The target is the bacterial SMC-Scp complex subunit ScpB.

Target sequence: MKREEYLYAIESILFVSVKPVSIDKIASIIGLDKRSILELLSELENNLKETGINLAFEKNKVRMIPNAKYRRFFEKFIKKKKITLSKNLIEVIGLILKKKRTKDEIDKIRGVNSARVINELLKLGYIEKEFFEGKIYYKVTDKFIETLPEDIRENLESKLFKL

Starting minibinder: SDEYAAFARRFLRRLRRGEPRLTRRQRRVLRRYERGGADSDDEFFIVLQLLGRAIERNPPSEDDIQATLVYIAQA

Predicted structure:
Amino acid sequence: MKREEYLYAIESILFVSVKPVSIDKIASIIGLDKRSILELLSELENNLKETGINLAFEKNKVRMIPNAKYRRFFEKFIKKKKITLSKNLIEVIGLILKKKRTKDEIDKIRGVNSARVINELLKLGYIEKEFFEGKIYYKVTDKFIETLPEDIRENLESKLFKL
Amino acid sequence: SDEYAAFARRFLRRLRRGEPRLTRRQRRVLRRYERGGADSDDEFFIVLQLLGRAIERNPPSEDDIQATLVYIAQA
């Protein structure tokens, strides 16, 4: 294949990808070593430099991003990153959103052990521990609040500070 | 503003009317939350469970889910 064909193939992969793509995965699909893919990605980045699309690199992954120069034109088309809540995540985050709670309180209400779901919410950064009077409480974080739609988030913050 | 509350109440009404096998208690709790009534933790959890079941069967939009969570948590 011509070098340009490799560039176009990589560009196509990045265009259809919803998430950052592993450079190792690109190398496997294209059939070139990782160094060759990195050189092609550097060339693609340079080719895109003055366009509406750029590349963003995250360790061993790459994705297309819009050129920040044009942010005022596309800002309103950016869909805020939203969490996908499973049934168990909804039950536990909902209880904690209503008020901070201990694990024992959550388990009593749910009738099941919530340790796995609490740990998942901690890993996601959506809840955090708070030590109060010798007990561990869980409360929602600003990170979780920021996933909410803007109108909901503004109302919630206003009500919380009044109390 | 009441915009998020309107979204949440509409979703709860759709859930109550659309779920085929609601118990009388589940239906009563949904109607109470549609009106913004206060509740116990047990009744609050009933709504959370119904929301979770709706997501598994026919997921609503994330905006509807999030608005509903905030609305019922503040009731």

All structures and outcomes here come from computational prediction, and none has been measured.

Problem: The binder's S1 grazes target N155, while its D41 forms a salt bridge with target R101 and rests on I109. What does S1L+D41M do?

Solution: It is predicted to be strongly deleterious. M41 lies against target K98 and I109, and L1 still only grazes N155, so the lost salt bridge is the likelier cause.

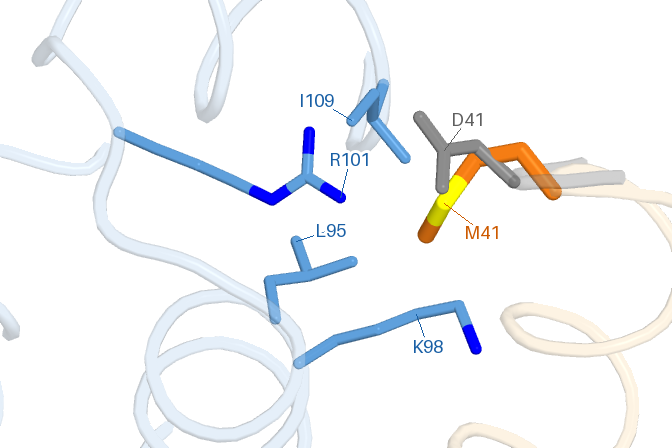
D41M, with the old side chain gray, the new one orange, and target L95, K98, R101 and I109 blue. Only one of the repeated predictions is pictured each time, with dashes for its possible hydrogen bonds; the discussion ignores those that don't recur across predictions.

Problem: Binder F45 contacts target E91, L95, I109 and R110, and binder A67 just reaches target I152. How does F45N+A67V fare?

Solution: The pair is predicted to be neutral, and the starting design remains the incumbent. N45 hydrogen-bonds to the backbone of target I109, and V67 settles against target I152. These gains may offset losing the aromatic ring.

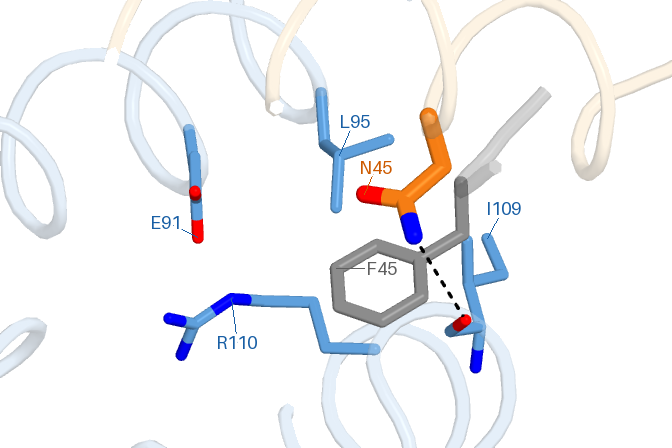
F45N beside target E91, L95, I109 and R110.

Problem: Binder D41 pairs with target R101, and binder A73 sits against target L97 and K98. What follows from D41Q+A73M?

Solution: This is a far poorer predicted binder. It cannot be placed reliably on the target, so there are no contacts to explain why.

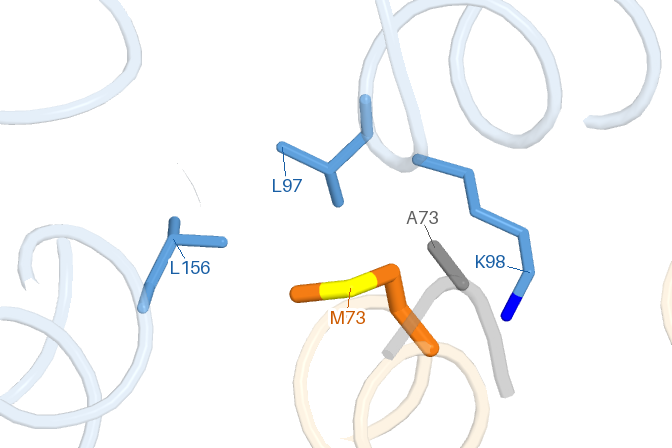
A73M with target L97, K98 and L156.

Problem: Binder I55 in helix 3 touches target I90, and binder D63 in helix 4 touches target P149. What about I55V+D63R?

Solution: It is predicted to boost binding and becomes the incumbent. V55 keeps the I90 contact, while R63 forms a salt bridge with target D151. Replacing an acid with a base near that aspartate probably helps, though neither substitution is tested alone.

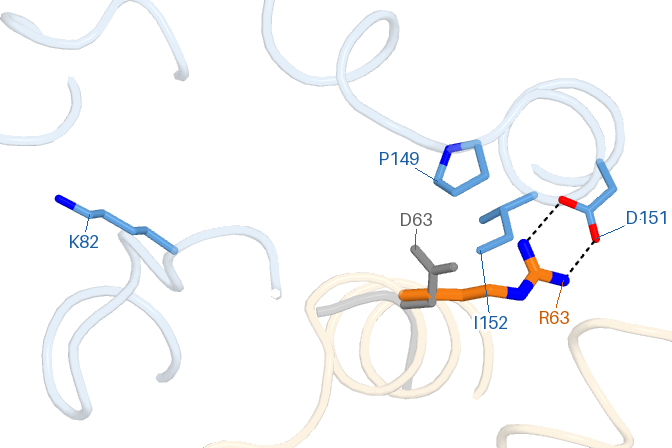
D63R near target K82, P149, D151 and I152.

Problem: Binder Y4 leans on target I152 and hydrogen-bonds to N155, while binder G52 skims target K87 and I90. Does Y4R+G52L help or hurt?

Solution: It is expected to hurt badly. R4 finds no lasting partner. L52 meets target K87, I90 and E91, but binder L51 and V55 lose their hold on I90, suggesting that the added bulk displaces them.

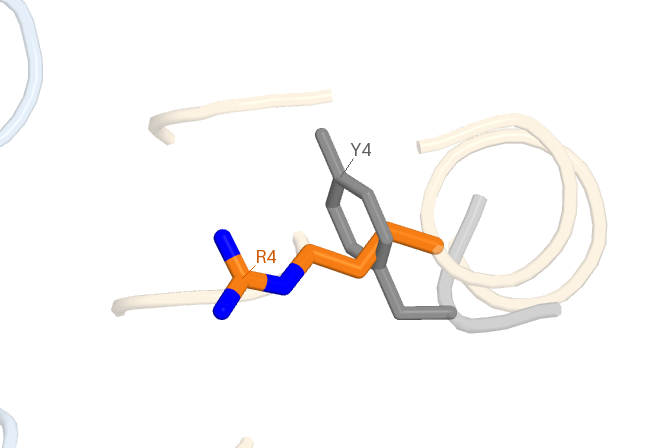
Y4R, with the old binder overlaid on the new pose.

Problem: Binder F45 covers the patch around target L95 and I109. Binder Q66 touches target L148 and hydrogen-bonds to the T147 backbone. What happens with F45L+Q66F?

Solution: The variant is predicted to diminish binding. L45 misses target L95, and F66 meets target Y126, F144 and T147. That packing apparently fails to repay the losses, which include the backbone hydrogen bond and binder R63's salt bridge.

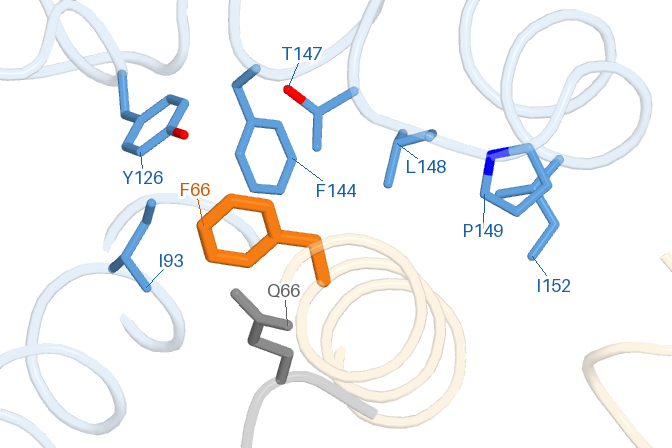
Q66F among target Y126, F144, T147 and L148.

Problem: Binder G52 lies close to target K87 and I90, and binder A73 rests on target L97 and K98. How does G52Q+A73I compare?

Solution: It is predicted to destabilize the complex severely. Yet Q52 hydrogen-bonds to the target backbone at K87 and I90, and I73 keeps the alanine's partners. The contacts do not explain the result, though these sites may have little spare room.

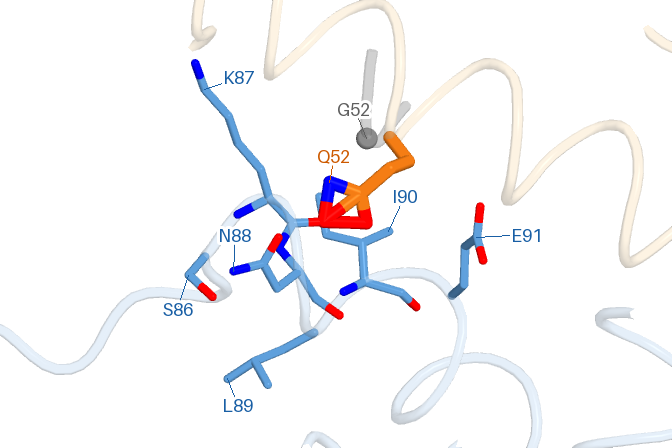
G52Q beside target K87, N88, I90 and E91.

Problem: Binder R63 pairs with target D151, and binder Q66 engages target T147 and L148. What is the effect of R63E+Q66I?

Solution: It is predicted to be deleterious. E63 touches target P149 and I66 keeps target L148, but the salt bridge and backbone hydrogen bond are gone. Either loss could be responsible.

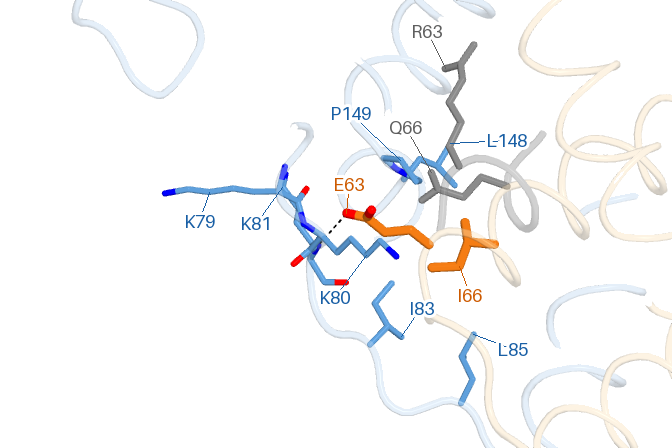
R63E+Q66I with target residues including I83, L148 and P149.

Problem: Binder E3 sits near the like-charged target D151, and binder L69 lightly brushes target L85, I90, I93, G94 and L97. Where does E3K+L69H lead?

Solution: It is predicted to diminish binding sharply, and no dependable binding mode emerges. A polar histidine in hydrophobic surroundings may outweigh any relief of charge repulsion.

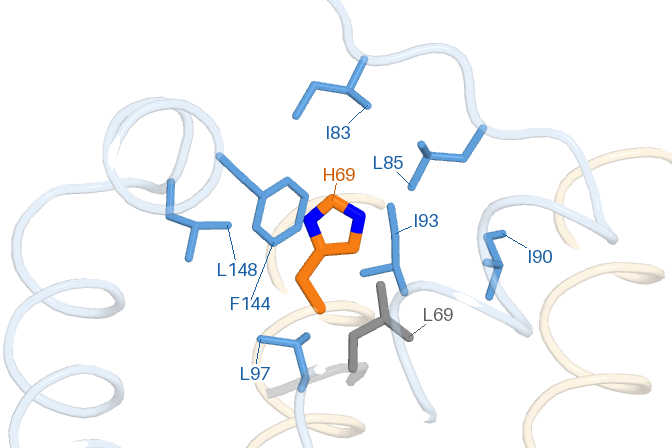
L69H among target L85, I90, I93 and L97.

Problem: Binder L48 lies across target E91, G94 and L95, and binder L51 contacts target I90. What does L48R+L51A bring?

Solution: The result is a much poorer predicted binder. R48 bridges to target E91 and hydrogen-bonds to the R110 backbone, while A51 touches target K87 and I90. Binder F44 shifts off target G94 and K98. The new polar bonds seem a poor exchange for leucine packing.

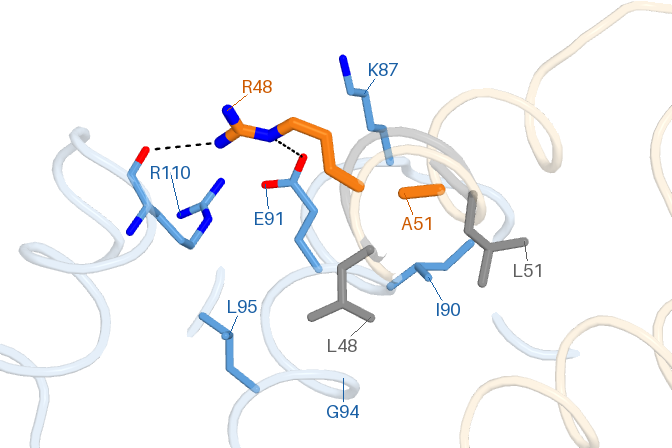
L48R+L51A with target K87, I90, E91, G94, L95 and R110.

Problem: Binder E56 rests on target K87, and binder Q66 bonds to the target's T147 backbone. How does E56L+Q66E turn out?

Solution: It is expected to hurt. L56 keeps K87 and E66 still touches target L148, but the hydrogen bond disappears, plausibly because glutamate lacks glutamine's donor group.

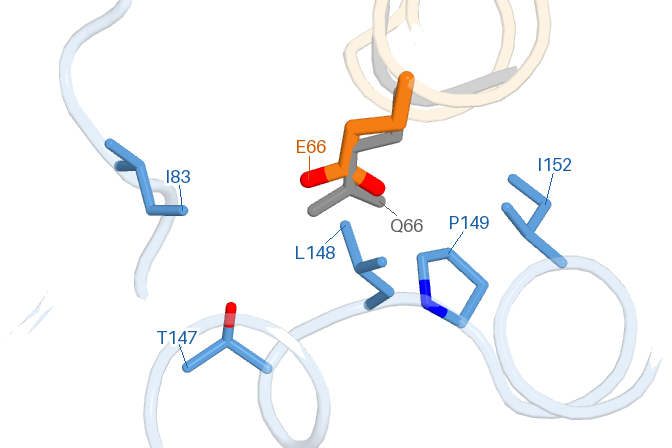
Q66E near target T147, L148 and P149.

Problem: Binder F45 spans target E91, L95, I109 and R110, and binder E56 meets target K87. What of F45L+E56D?

Solution: This pair is predicted to destabilize the complex. L45 retains only target I109 and R110, and D56 scarcely reaches target S86 and K87. Both smaller side chains probably leave packing incomplete.

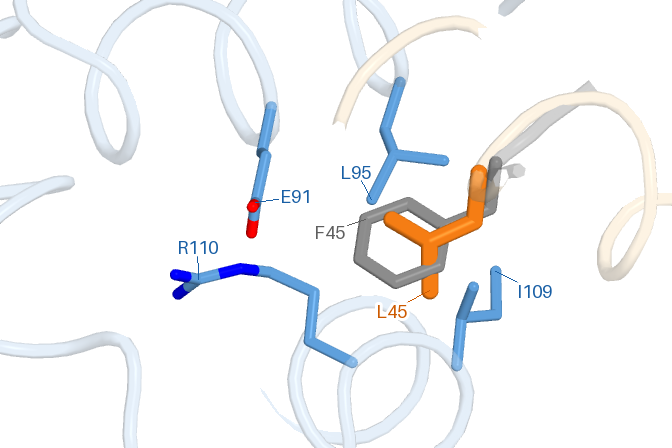
F45L beside target E91, L95, I109 and R110.

Problem: Binder F45 occupies that same patch, while P60, in a binder loop, has no consistent target contact. How does F45Q+P60D do?

Solution: It is a poorer predicted binder. Q45 keeps target I109 and R110, and D60 gains no partner. The binder shifts, separating its L51 from target I90 and breaking its Q66 hydrogen bond. The missing ring or a looser loop might be the cause.

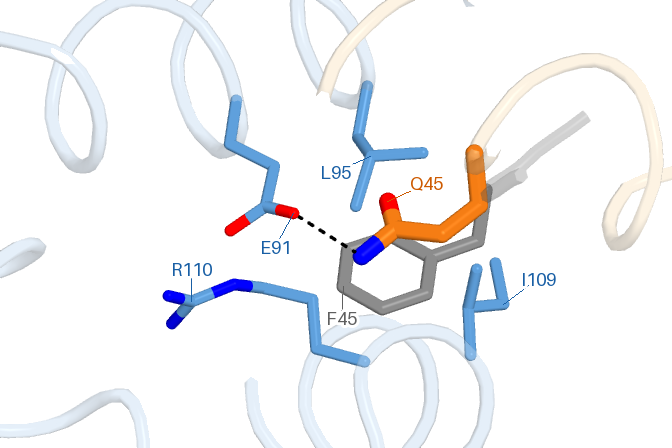
F45Q with target E91, L95, I109 and R110.

Problem: Binder P60 lacks a steady partner, and binder L69 only skims the surface around target I93 and L97. What comes of P60M+L69Y?

Solution: It is predicted to be deleterious. M60 remains unengaged, while Y69 presses against target I93, L97 and F144. These added contacts leave the decline unexplained, although burying a hydroxyl could be costly.

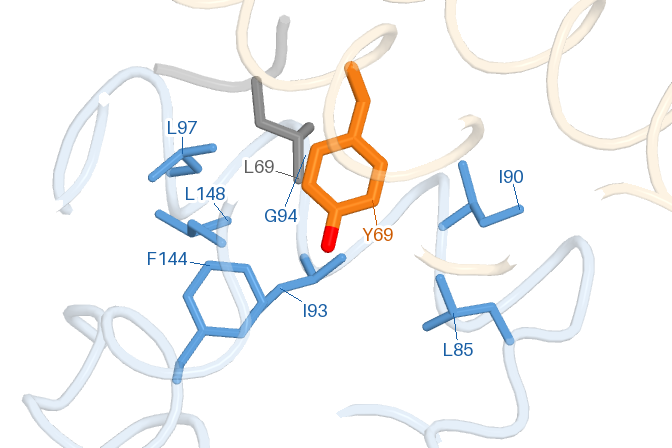
L69Y among target I93, L97, F144 and L148.

Problem: Binder D41 pairs with target R101, and both it and binder F45 touch target I109. What does D41M+F45N do?

Solution: It is expected to hurt greatly. M41 touches R101 without a salt bridge, N45 bonds to the I109 backbone, and binder Q66 loses its hydrogen bond. Since F45N is predicted to be neutral alongside A67V, and every variant replacing D41 falls steeply, suspicion rests on the lost aspartate.

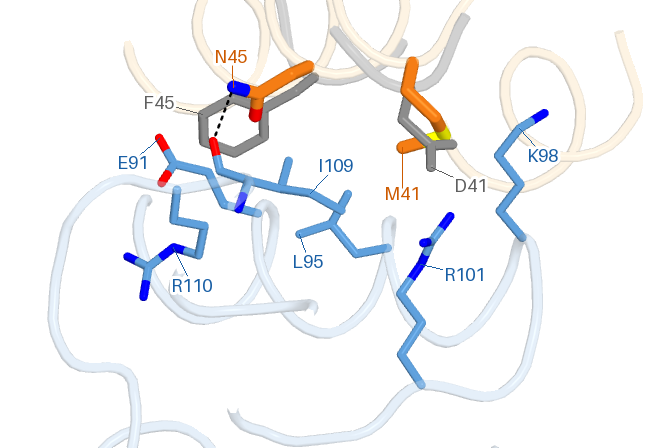
D41M+F45N near target L95, K98, R101, I109 and R110.

Problem: Binder F45 contacts target E91, L95, I109 and R110, and binder G52 grazes target K87 and I90. How does F45R+G52Y fare?

Solution: It is predicted to be highly deleterious, and its placement is too uncertain to read contacts from. Crowding at binder position 52 would fit the leucine and glutamine variants too, but R45 may share the blame.

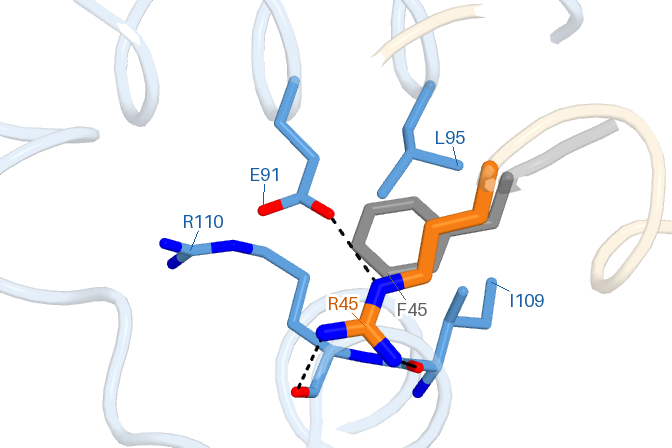
F45R beside target E91, L95, I109 and R110.

Problem: Binder F44 lies on target G94, L95 and K98, and binder R53 just brushes target K87. What happens with F44L+R53E?

Solution: It is predicted to stabilize the complex and becomes the incumbent. L44 keeps target L95 and K98, and E53 takes over from binder E56 against target K87. Elsewhere, binder Q49 gains target E91, while binder F45 leaves L95. An acid likely suits K87 better than arginine does, but the leucine may also contribute.

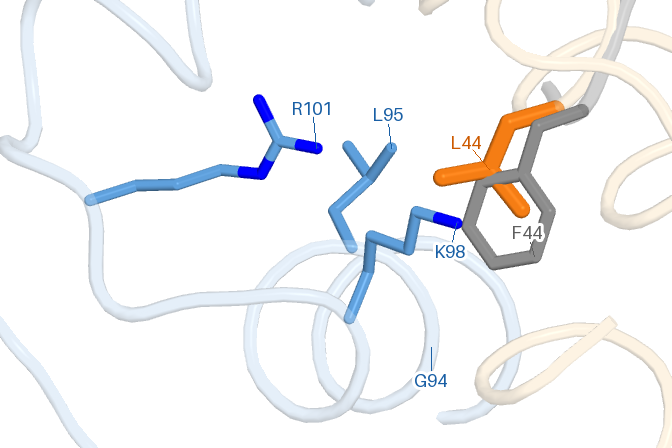
F44L with target G94, L95, K98 and R101.

Problem: Binder D2 grazes target N155, and binder V70 nestles among target L148, I152 and L156. What is the effect of D2E+V70D?

Solution: It is predicted to diminish binding drastically, leaving no trustworthy arrangement of the complex. A charge in that hydrophobic patch is a likelier cause than the conservative D2E.

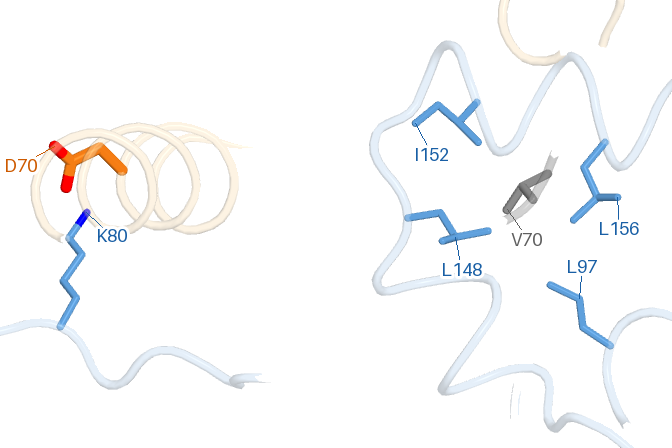
V70D, overlaid on the earlier design's pose, with target L97, L148, I152 and L156.

The best predicted binder overall carries F44L+R53E+I55V+D63R, and its interface is modelled with confidence.

Final sequence: SDEYAAFARRFLRRLRRGEPRLTRRQRRVLRRYERGGADSDDELFIVLQLLGEAVERNPPSERDIQATLVYIAQA

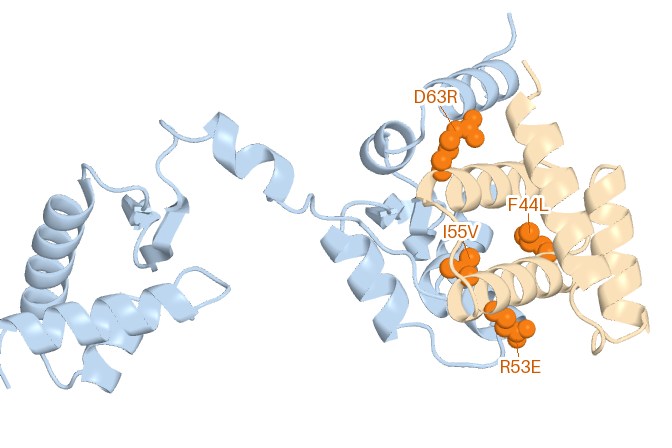
The final complex, with the target pale blue, the binder pale orange and the side chains that differ from the start as orange spheres.

What does ScpB want from a binder? Because substitutions come in pairs, preferences at single positions are inferences. The predictions favor hydrophobic packing from two binder helices. In helix 3, L44 and L48 cover target L95, F45 meets target I109 and R110, and L51 and V55 hold target I90. In helix 4, V70 fits among target L148, I152 and L156, and the small A73 rests on target L97.

Around this core they favor complementary charges: an aspartate at binder position 41 for target R101, an arginine at 63 for target D151, and probably a glutamate at 53 for target K87. They also favor keeping binder Y4 against target I152 and N155, and binder Q66 against target L148, although its hydrogen bond to T147 is absent from the final model.

The predictions disfavor losing the acid at binder position 41, adding bulk at 52 or 73, placing charges at 48 or 70, and putting polar rings at 69, even where such substitutions create new contacts.